# Editing a minibinder against a DUF3343 domain-containing protein

Our target is a DUF3343 domain-containing protein, modelled with this sequence: MNEYVIVFSSSFYTAAYARDRLLQAGINTNLMKTPAQLFGSCGYGITLITNEEGLERIKATLRQNQINWRAIFRLENERGILRYQAV

Our starting point is a minibinder of 79 residues: ESFSDRIERLIEEIENSKFSGDEDFKHLARLLREIKNDPERLANFLELYKEHHEDEDGDDEKNKLLKDIVKKAKEALKN

The predicted pose of the binder on its target:
């Protein structure tokens, strides 16, 4: 189980739509701002804790709804330091 | 005029705008289409909007229209 953040290149509305489509598919996510210092560019994203199978379900749901994402980050613990790593 | 009729008019306004090809406008229209028969889900979206969407968008024309659309969605909820 890992924390993932899916980051969108557009503004709030894409993230809100993505969250709604995932919720209707039975997948709970939280909407969040994605500061550039952590995620490479400012924007909005959705976050959840899931496994690799759950992440693949998310990607499939987003593709089915024609929602493109910019990047996906996984929260990593590297010697006690938490950071988001692009995957 | 029903809630659904009000939301349909708002979707048409989005799709007839000069920003109809913009991803934000497309996704807002799709979201409104998903919730047009469900005032409670619109209320939930508006709560999410209030919680997470601040006055960070400085573009006058596009962002003004998006804000106006959200305002009209709030009006549709009030009857």
């Amino acid at each position: 189980m890992n924390e993932y953040v899916i980051v969108f290149s557009s503004s709030f509305y894409t993230a809100a739509y993505a969250r709604d489509r995932l919720l209707q598919a039975g997948i709970n996510t939280n909407l969040m701002k994605t500061p550039a210092q952590l995620f490479g560019s400012c924007g909005y994203g959705i976050t959840l804790i899931t496994n690799e199978e759950g992440l693949e379900r998310i990607k499939a749901t987003l593709r089915q709804n024609q929602i493109n994402w910019r990047a996906i980050f996984r929260l990593e613990n590297e010697r006690g330091i938490l950071r988001y790593q692009a995957v | 005029e029903s809630f659904s009729d009000r939301i349909e008019r708002l979707i048409e306004e989005i799709e007839n705008s000069k920003f109809s090809g913009d991803e934000d406008f497309k996704h807002l229209a799709r979201l409104l289409r998903e919730i047009k028969n469900d005032p409670e889900r619109l209320a939930n979206f508006l709560e999410l909007y209030k919680e997470h969407h601040e006055d960070e968008d400085g573009d006058d024309e596009k962002n003004k229209l998006l804000k106006d659309i959200v305002k009209k969605a709030k009006e549709a909820l009030k009857n």

Let's walk across the site. A target helix presents Phe12, Tyr13, Thr14, Ala16 and Tyr17, then turns more polar at Asp20, Arg21 and Gln24. Beside it, target strands carry Leu31, Met32, Lys33 and Tyr44. The binder meets this surface mainly with helices 2 and 3. Both chains have a Leu31, so we will always specify which.

All structures and effects here come from computer prediction, and none has been confirmed by experiment. Each variant is built on and compared with the best design so far, which we call the parent.

## Tryptophan in place of Tyr49, phenylalanine in place of His52

This variant is predicted to improve binding. Both edits sit on binder helix 3. Tryptophan keeps the tyrosine's contacts with target Phe12 and Tyr13 and adds a hydrogen bond to Tyr13. Phenylalanine gives up a backbone hydrogen bond with target Tyr44, but extends the histidine's packing from target Phe12 and Leu31 to Met32, Lys33 and Tyr44.

The larger rings plausibly bury more nonpolar surface, though we cannot divide the credit. We carry both forward.

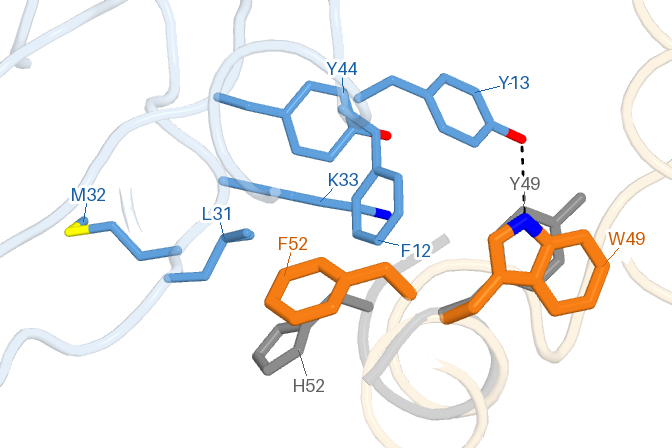
Tryptophan in place of Tyr49 and phenylalanine in place of His52 near target Phe12, Tyr13 and Tyr44, with old side chains gray, new ones orange and target residues blue. Throughout, dashed lines are the polar contacts of just the one model drawn; the discussion ignores those that don't recur across predictions.

## Aspartate in place of Glu34, methionine in place of Phe52

The calculation strongly disfavors this pair. On helix 2, aspartate keeps the salt bridge to target Arg21, but no longer packs against it and sits near the negative Asp20. Methionine loses the ring's contacts with target Phe12 and Lys33. Charge repulsion, thinner packing or both could be responsible.

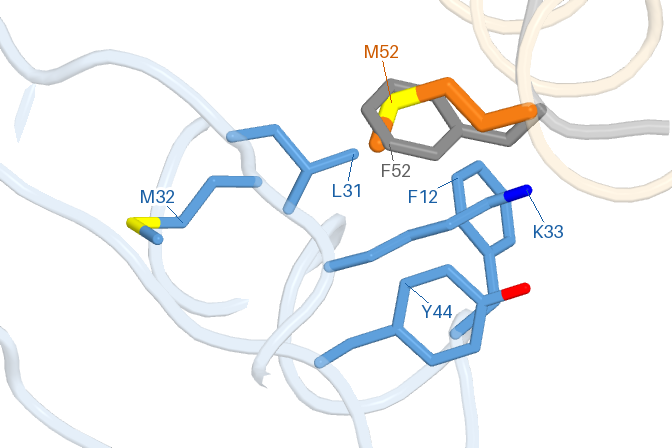
Methionine in place of Phe52, beside target Phe12, Leu31, Met32, Lys33 and Tyr44.

## Threonine in place of Leu28, serine in place of Arg41

This variant ranks far lower. In the parent, Leu28 on helix 2 rests against target Tyr13, while Arg41 on helix 3 forms a salt bridge with target Asp20 and touches Gln24. Small polar side chains probably cannot fill those roles, but the new complex is too uncertain for us to inspect.

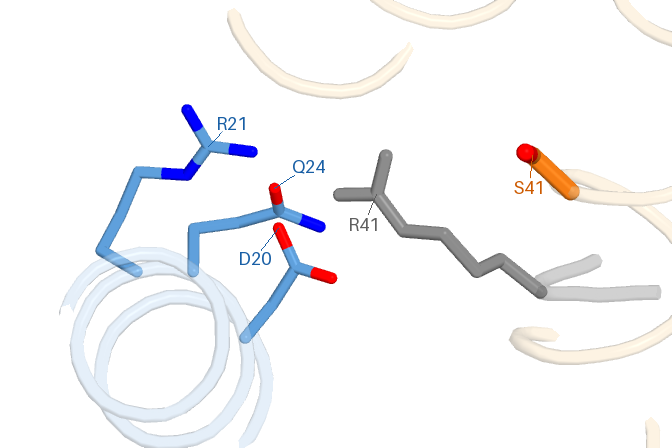
Serine in place of Arg41, with target Asp20, Arg21 and Gln24.

## Isoleucine in place of binder Leu31, arginine in place of Glu34

Together these are expected to reduce affinity sharply. The branched isoleucine stays on target Tyr17 but trades Asp20 for Ala16. Arginine puts a positive charge beside target Arg21, where glutamate offers a salt bridge, and binder Arg41 slips off target Gln24. Repulsion is a reasonable suspect, although the shifted packing may matter too.

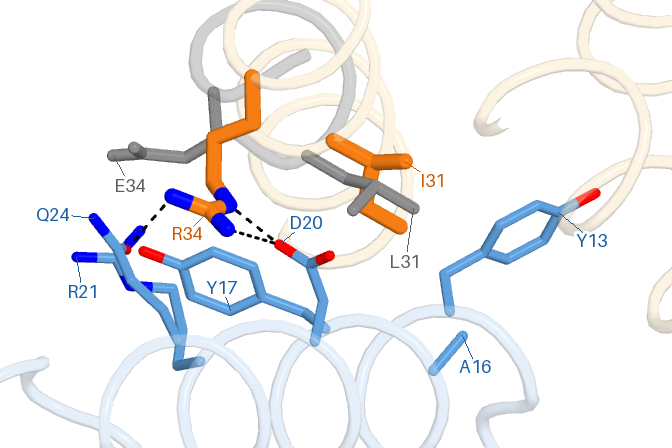
Isoleucine in place of binder Leu31 and arginine in place of Glu34, facing target Ala16, Tyr17, Asp20 and Arg21.

## Glutamate in place of Arg41, tyrosine in place of Leu66

Here binding is predicted to be severely impaired. No reliable arrangement emerges, so we reason from the parent. Glutamate would set a negative charge against target Asp20, the arginine's partner. On helix 4, tyrosine might crowd the spot where Leu66 meets target Tyr13.

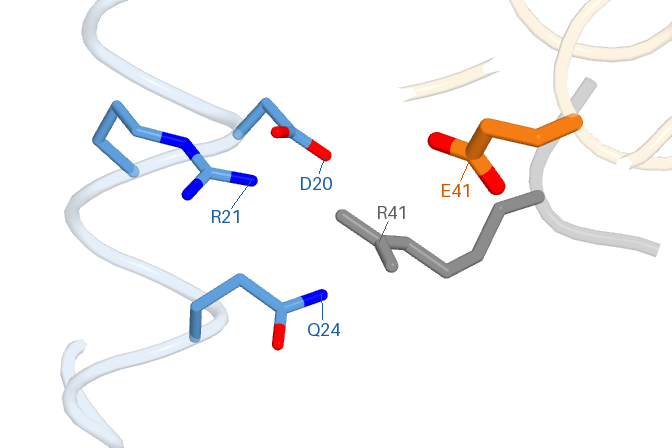
Glutamate in place of Arg41, with target Asp20, Arg21 and Gln24.

## Phenylalanine in place of His27, glutamate in place of Asp57

This pair is favored by the calculation. On helix 2, phenylalanine covers target Tyr13, Thr14 and Tyr17 as histidine does, without the hydrogen bond to Thr14. Its neighbors gain contacts: binder Glu23 settles against target Ser11, and binder Arg30 hydrogen-bonds to the backbone of target Asn65 and Gln66.

A nonpolar ring may suit the two tyrosines better. Position 57, in a loop, has no lasting target contact either way, though we cannot exclude a contribution. Both edits join the parent.

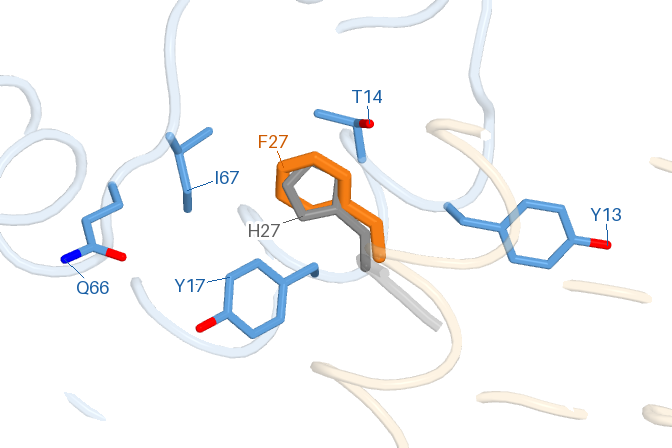
Phenylalanine in place of His27, near target Tyr13, Thr14 and Tyr17.

## Glutamate in place of Asp5, valine in place of His53

The ranking hardly moves. Position 5, on helix 1, stays out of the interface. On helix 3, valine touches target Phe12 just as histidine does, suggesting that this contact needs no ring. Binder Leu48 loses touch with target Leu31, with no evident net cost. We keep the parent.

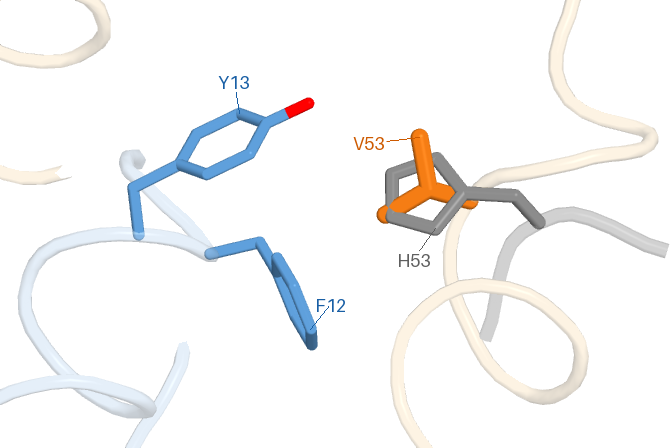
Valine in place of His53, beside target Phe12 and Tyr13.

## Valine in place of binder Leu31, methionine in place of Leu48

These edits are predicted to diminish binding. Methionine, on helix 3, preserves the contacts with target Phe12, Arg19 and Leu31. The shorter valine reaches target Tyr17 but no longer Asp20, and binder Glu34 now lies near that acidic residue. Leucine's reach may matter at position 31, though methionine's flexibility could also carry a cost.

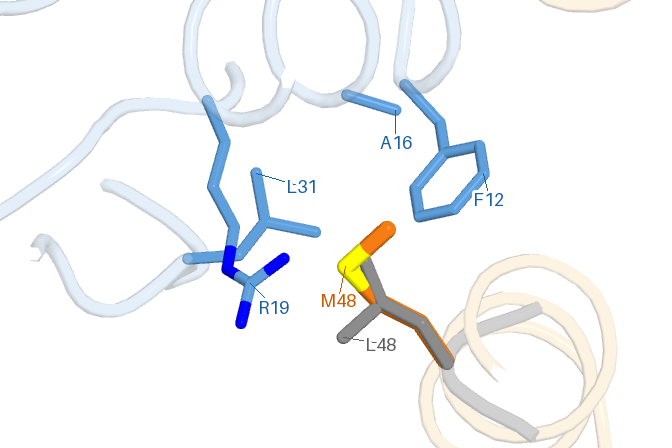
Methionine in place of Leu48, among target Phe12, Ala16, Arg19 and Leu31.

## Serine in place of Asn16, alanine in place of Glu34

Predicted binding is essentially unchanged. Binder position 16, on helix 1, makes no consistent target contact before or after. Alanine gives up the salt bridge to target Arg21 and only grazes the surface. So that bridge appears dispensable, perhaps because water competes well for exposed charges. Neither edit is kept.

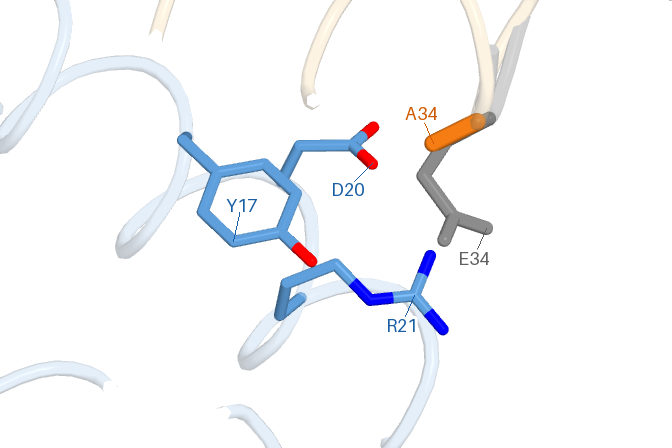
Alanine in place of Glu34, opposite target Tyr17, Asp20 and Arg21.

## Glycine in place of Phe25, threonine in place of Asn44

This variant ranks about level with the parent, which we retain. Neither Phe25 on binder helix 2 nor Asn44 on helix 3 steadily engages the target. Nor does glycine, and threonine merely brushes target Arg19. Glycine often destabilizes helices, however, and an interface ranking may miss that cost.

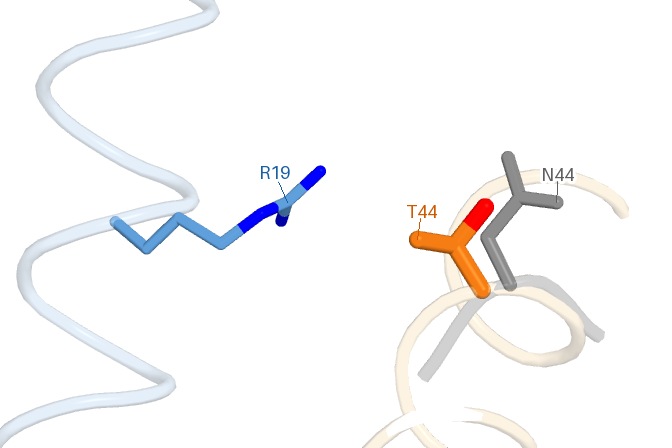
Threonine in place of Asn44, near target Arg19.

## Lysine in place of Glu23, tyrosine in place of Phe27

The calculation disfavors this variant. Glu23, on helix 2, hydrogen-bonds to target Ser9 and Thr14. Lysine lies against target Ser9 and Ser11 but makes neither bond, and its amine cannot accept hydrogen bonds as a carboxylate does. Tyrosine keeps the phenylalanine's contacts, so the lost bonds are the more visible explanation, though its added hydroxyl could contribute.

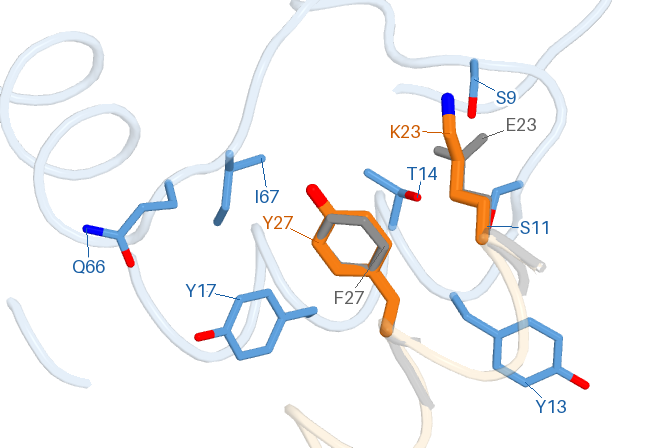
Lysine in place of Glu23 and tyrosine in place of Phe27, near target Ser9, Ser11, Tyr13, Thr14 and Tyr17.

## Glutamine in place of both Glu23 and Arg30

Expected affinity falls steeply. At position 23, glutamine only skims target Thr14, losing the glutamate's hydrogen bonds. At position 30, it stays on target Tyr17 and hydrogen-bonds to it, but abandons the backbone of Asn65 and Gln66. Neutral amides seem poor substitutes for one or both of these charged groups.

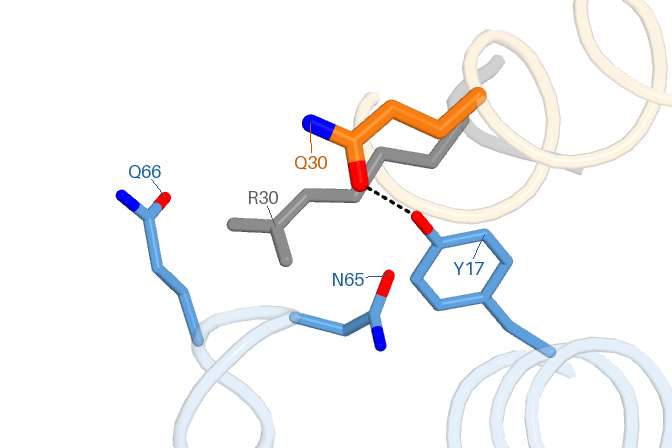
Glutamine in place of Arg30, with target Tyr17, Asn65 and Gln66.

## Valine in place of Leu28, phenylalanine in place of Val70

This combination ranks far below the parent. Valine still touches target Tyr13, and the new ring on helix 4 leans on that same tyrosine, which Val70 scarcely reaches. Meanwhile, binder Glu23 loses its contacts with target Ser9, Ser11 and Thr14. Redistributing bulk around Tyr13 may nudge helix 2 out of position.

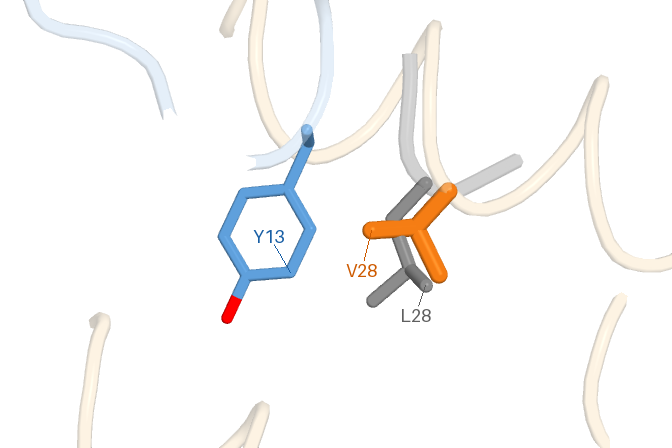
Valine in place of Leu28, beside target Tyr13.

## Tyrosine in place of Trp49, aspartate in place of Phe52

These edits are predicted to impair binding. Tyrosine keeps target Phe12 but loses both the packing and the hydrogen bond with Tyr13. Aspartate touches target Leu31 and makes a backbone hydrogen bond with Tyr44, surrendering the rest of the ring's footprint. Binder His53 and Glu56 pick up contacts, apparently too little to replace the aromatic coverage.

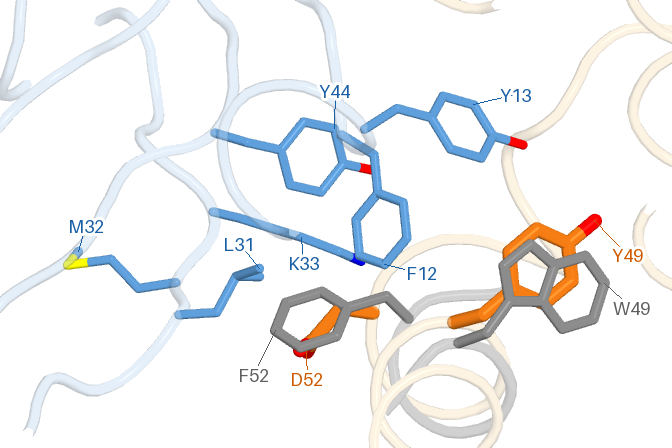
Tyrosine in place of Trp49 and aspartate in place of Phe52, near target Phe12, Tyr13, Leu31 and Tyr44.

## Glutamate in place of Phe52, arginine in place of Leu66

This variant is heavily disfavored by the calculation, and its placement on the target is unresolved. In the parent, Phe52 covers target Phe12 and the neighboring strands, and Leu66 meets target Tyr13. Both edits bring charge into nonpolar contacts, where shedding water would probably be costly.

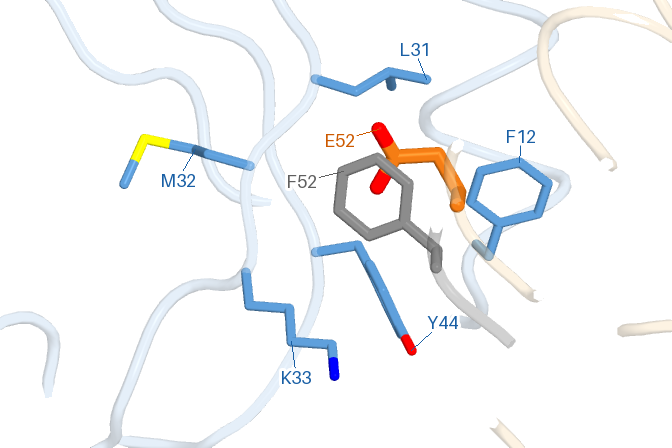
Glutamate in place of Phe52, with target Phe12, Leu31, Met32, Lys33 and Tyr44.

## Isoleucine in place of Phe27, threonine in place of Arg41

We see a large drop in predicted binding. Isoleucine holds target Tyr13 and Tyr17 but loses Thr14, and binder Glu23 lets go of its partners. Threonine, much shorter than arginine and uncharged, forfeits the salt bridge to target Asp20. With losses in two regions, either edit could be responsible.

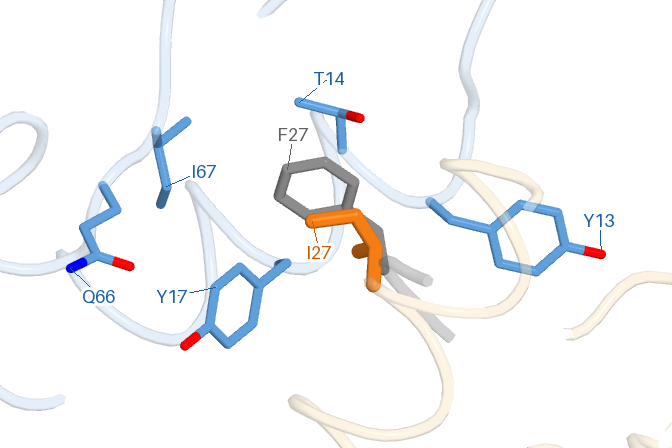
Isoleucine in place of Phe27, near target Tyr13, Thr14 and Tyr17.

## Serine in place of Trp49, valine in place of His53

This pair ranks lower. Both new residues still touch target Phe12, but serine loses the tryptophan's hold on Tyr13, and binder Leu48 comes off Phe12. Since the same valine is tolerated in an earlier variant, removing the large indole ring is the likelier cause.

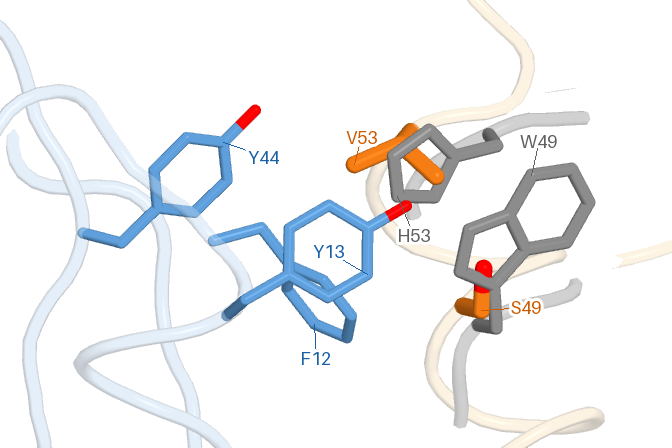
Serine in place of Trp49 and valine in place of His53, near target Phe12, Tyr13 and Tyr44.

## Isoleucine in place of Arg30, tryptophan in place of His53

These edits are expected to reduce affinity greatly, and we have no trustworthy complex to examine. Isoleucine's side chain cannot reproduce the arginine's hydrogen bonds to the backbone of target Asn65 and Gln66. Tryptophan may also be too bulky for the histidine's spot beside target Phe12.

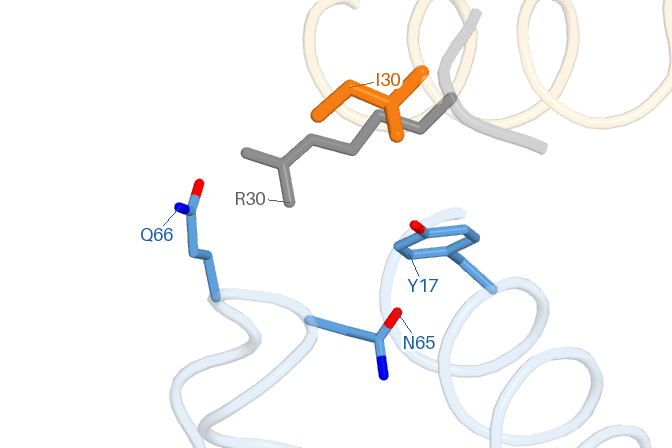
Isoleucine in place of Arg30, with target Tyr17, Asn65 and Gln66.

## Leucine in place of both Phe27 and Phe45

The variant ranks much lower. At position 27, leucine keeps the ring's partners, although binder Glu23 disengages. On helix 3, Phe45 spans target Phe12, Tyr13 and Ala16, whereas leucine makes only glancing contact with Ala16. Being hydrophobic is apparently insufficient at one or both positions, where a broad, flat ring may fit better.

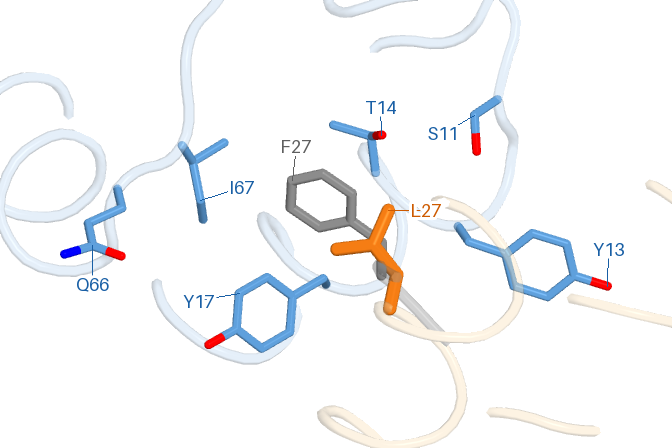
Leucine in place of Phe27, near target Ser11, Tyr13, Thr14 and Tyr17.

## The resulting design and what this target wants

The best design carries phenylalanine in place of His27, tryptophan in place of Tyr49, phenylalanine in place of His52 and glutamate in place of Asp57. It ranks far higher than the start, and its interface is predicted with confidence.

Here is its sequence: ESFSDRIERLIEEIENSKFSGDEDFKFLARLLREIKNDPERLANFLELWKEFHEDEEGDDEKNKLLKDIVKKAKEALKN

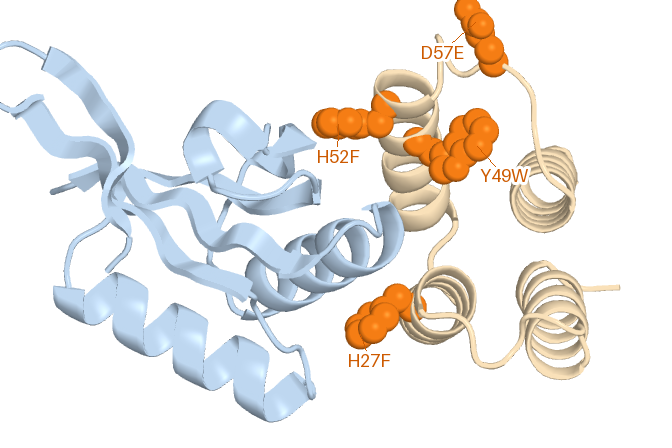
The final complex, with the target pale blue, the binder pale orange and side chains that differ from the start as orange spheres.

So what do we take away? Edits come in pairs, so our lessons about single positions are inferences. The predictions favor aromatic cover for the target's aromatic patch: binder Phe27 across target Tyr13 and Tyr17, binder Phe45 and Trp49 against target Phe12 and Tyr13, and binder Phe52 extending onto the strands. Leucines at binder positions 28, 31, 48 and 66 fill in around them.

At the rim, the favored designs keep an acceptor, binder Glu23, for target Ser9 and Thr14. They keep a long donor, binder Arg30, for the backbone of target Asn65 and Gln66, and a positive charge, binder Arg41, for target Asp20. There is apparent freedom at binder positions 5, 16, 25 and 44, and room for alanine at 34 or valine at 53.

The predictions argue against shrinking the central rings, putting charge into the nonpolar contacts, stripping the rim of its hydrogen bonds, or adding like charges beside target Asp20 and Arg21.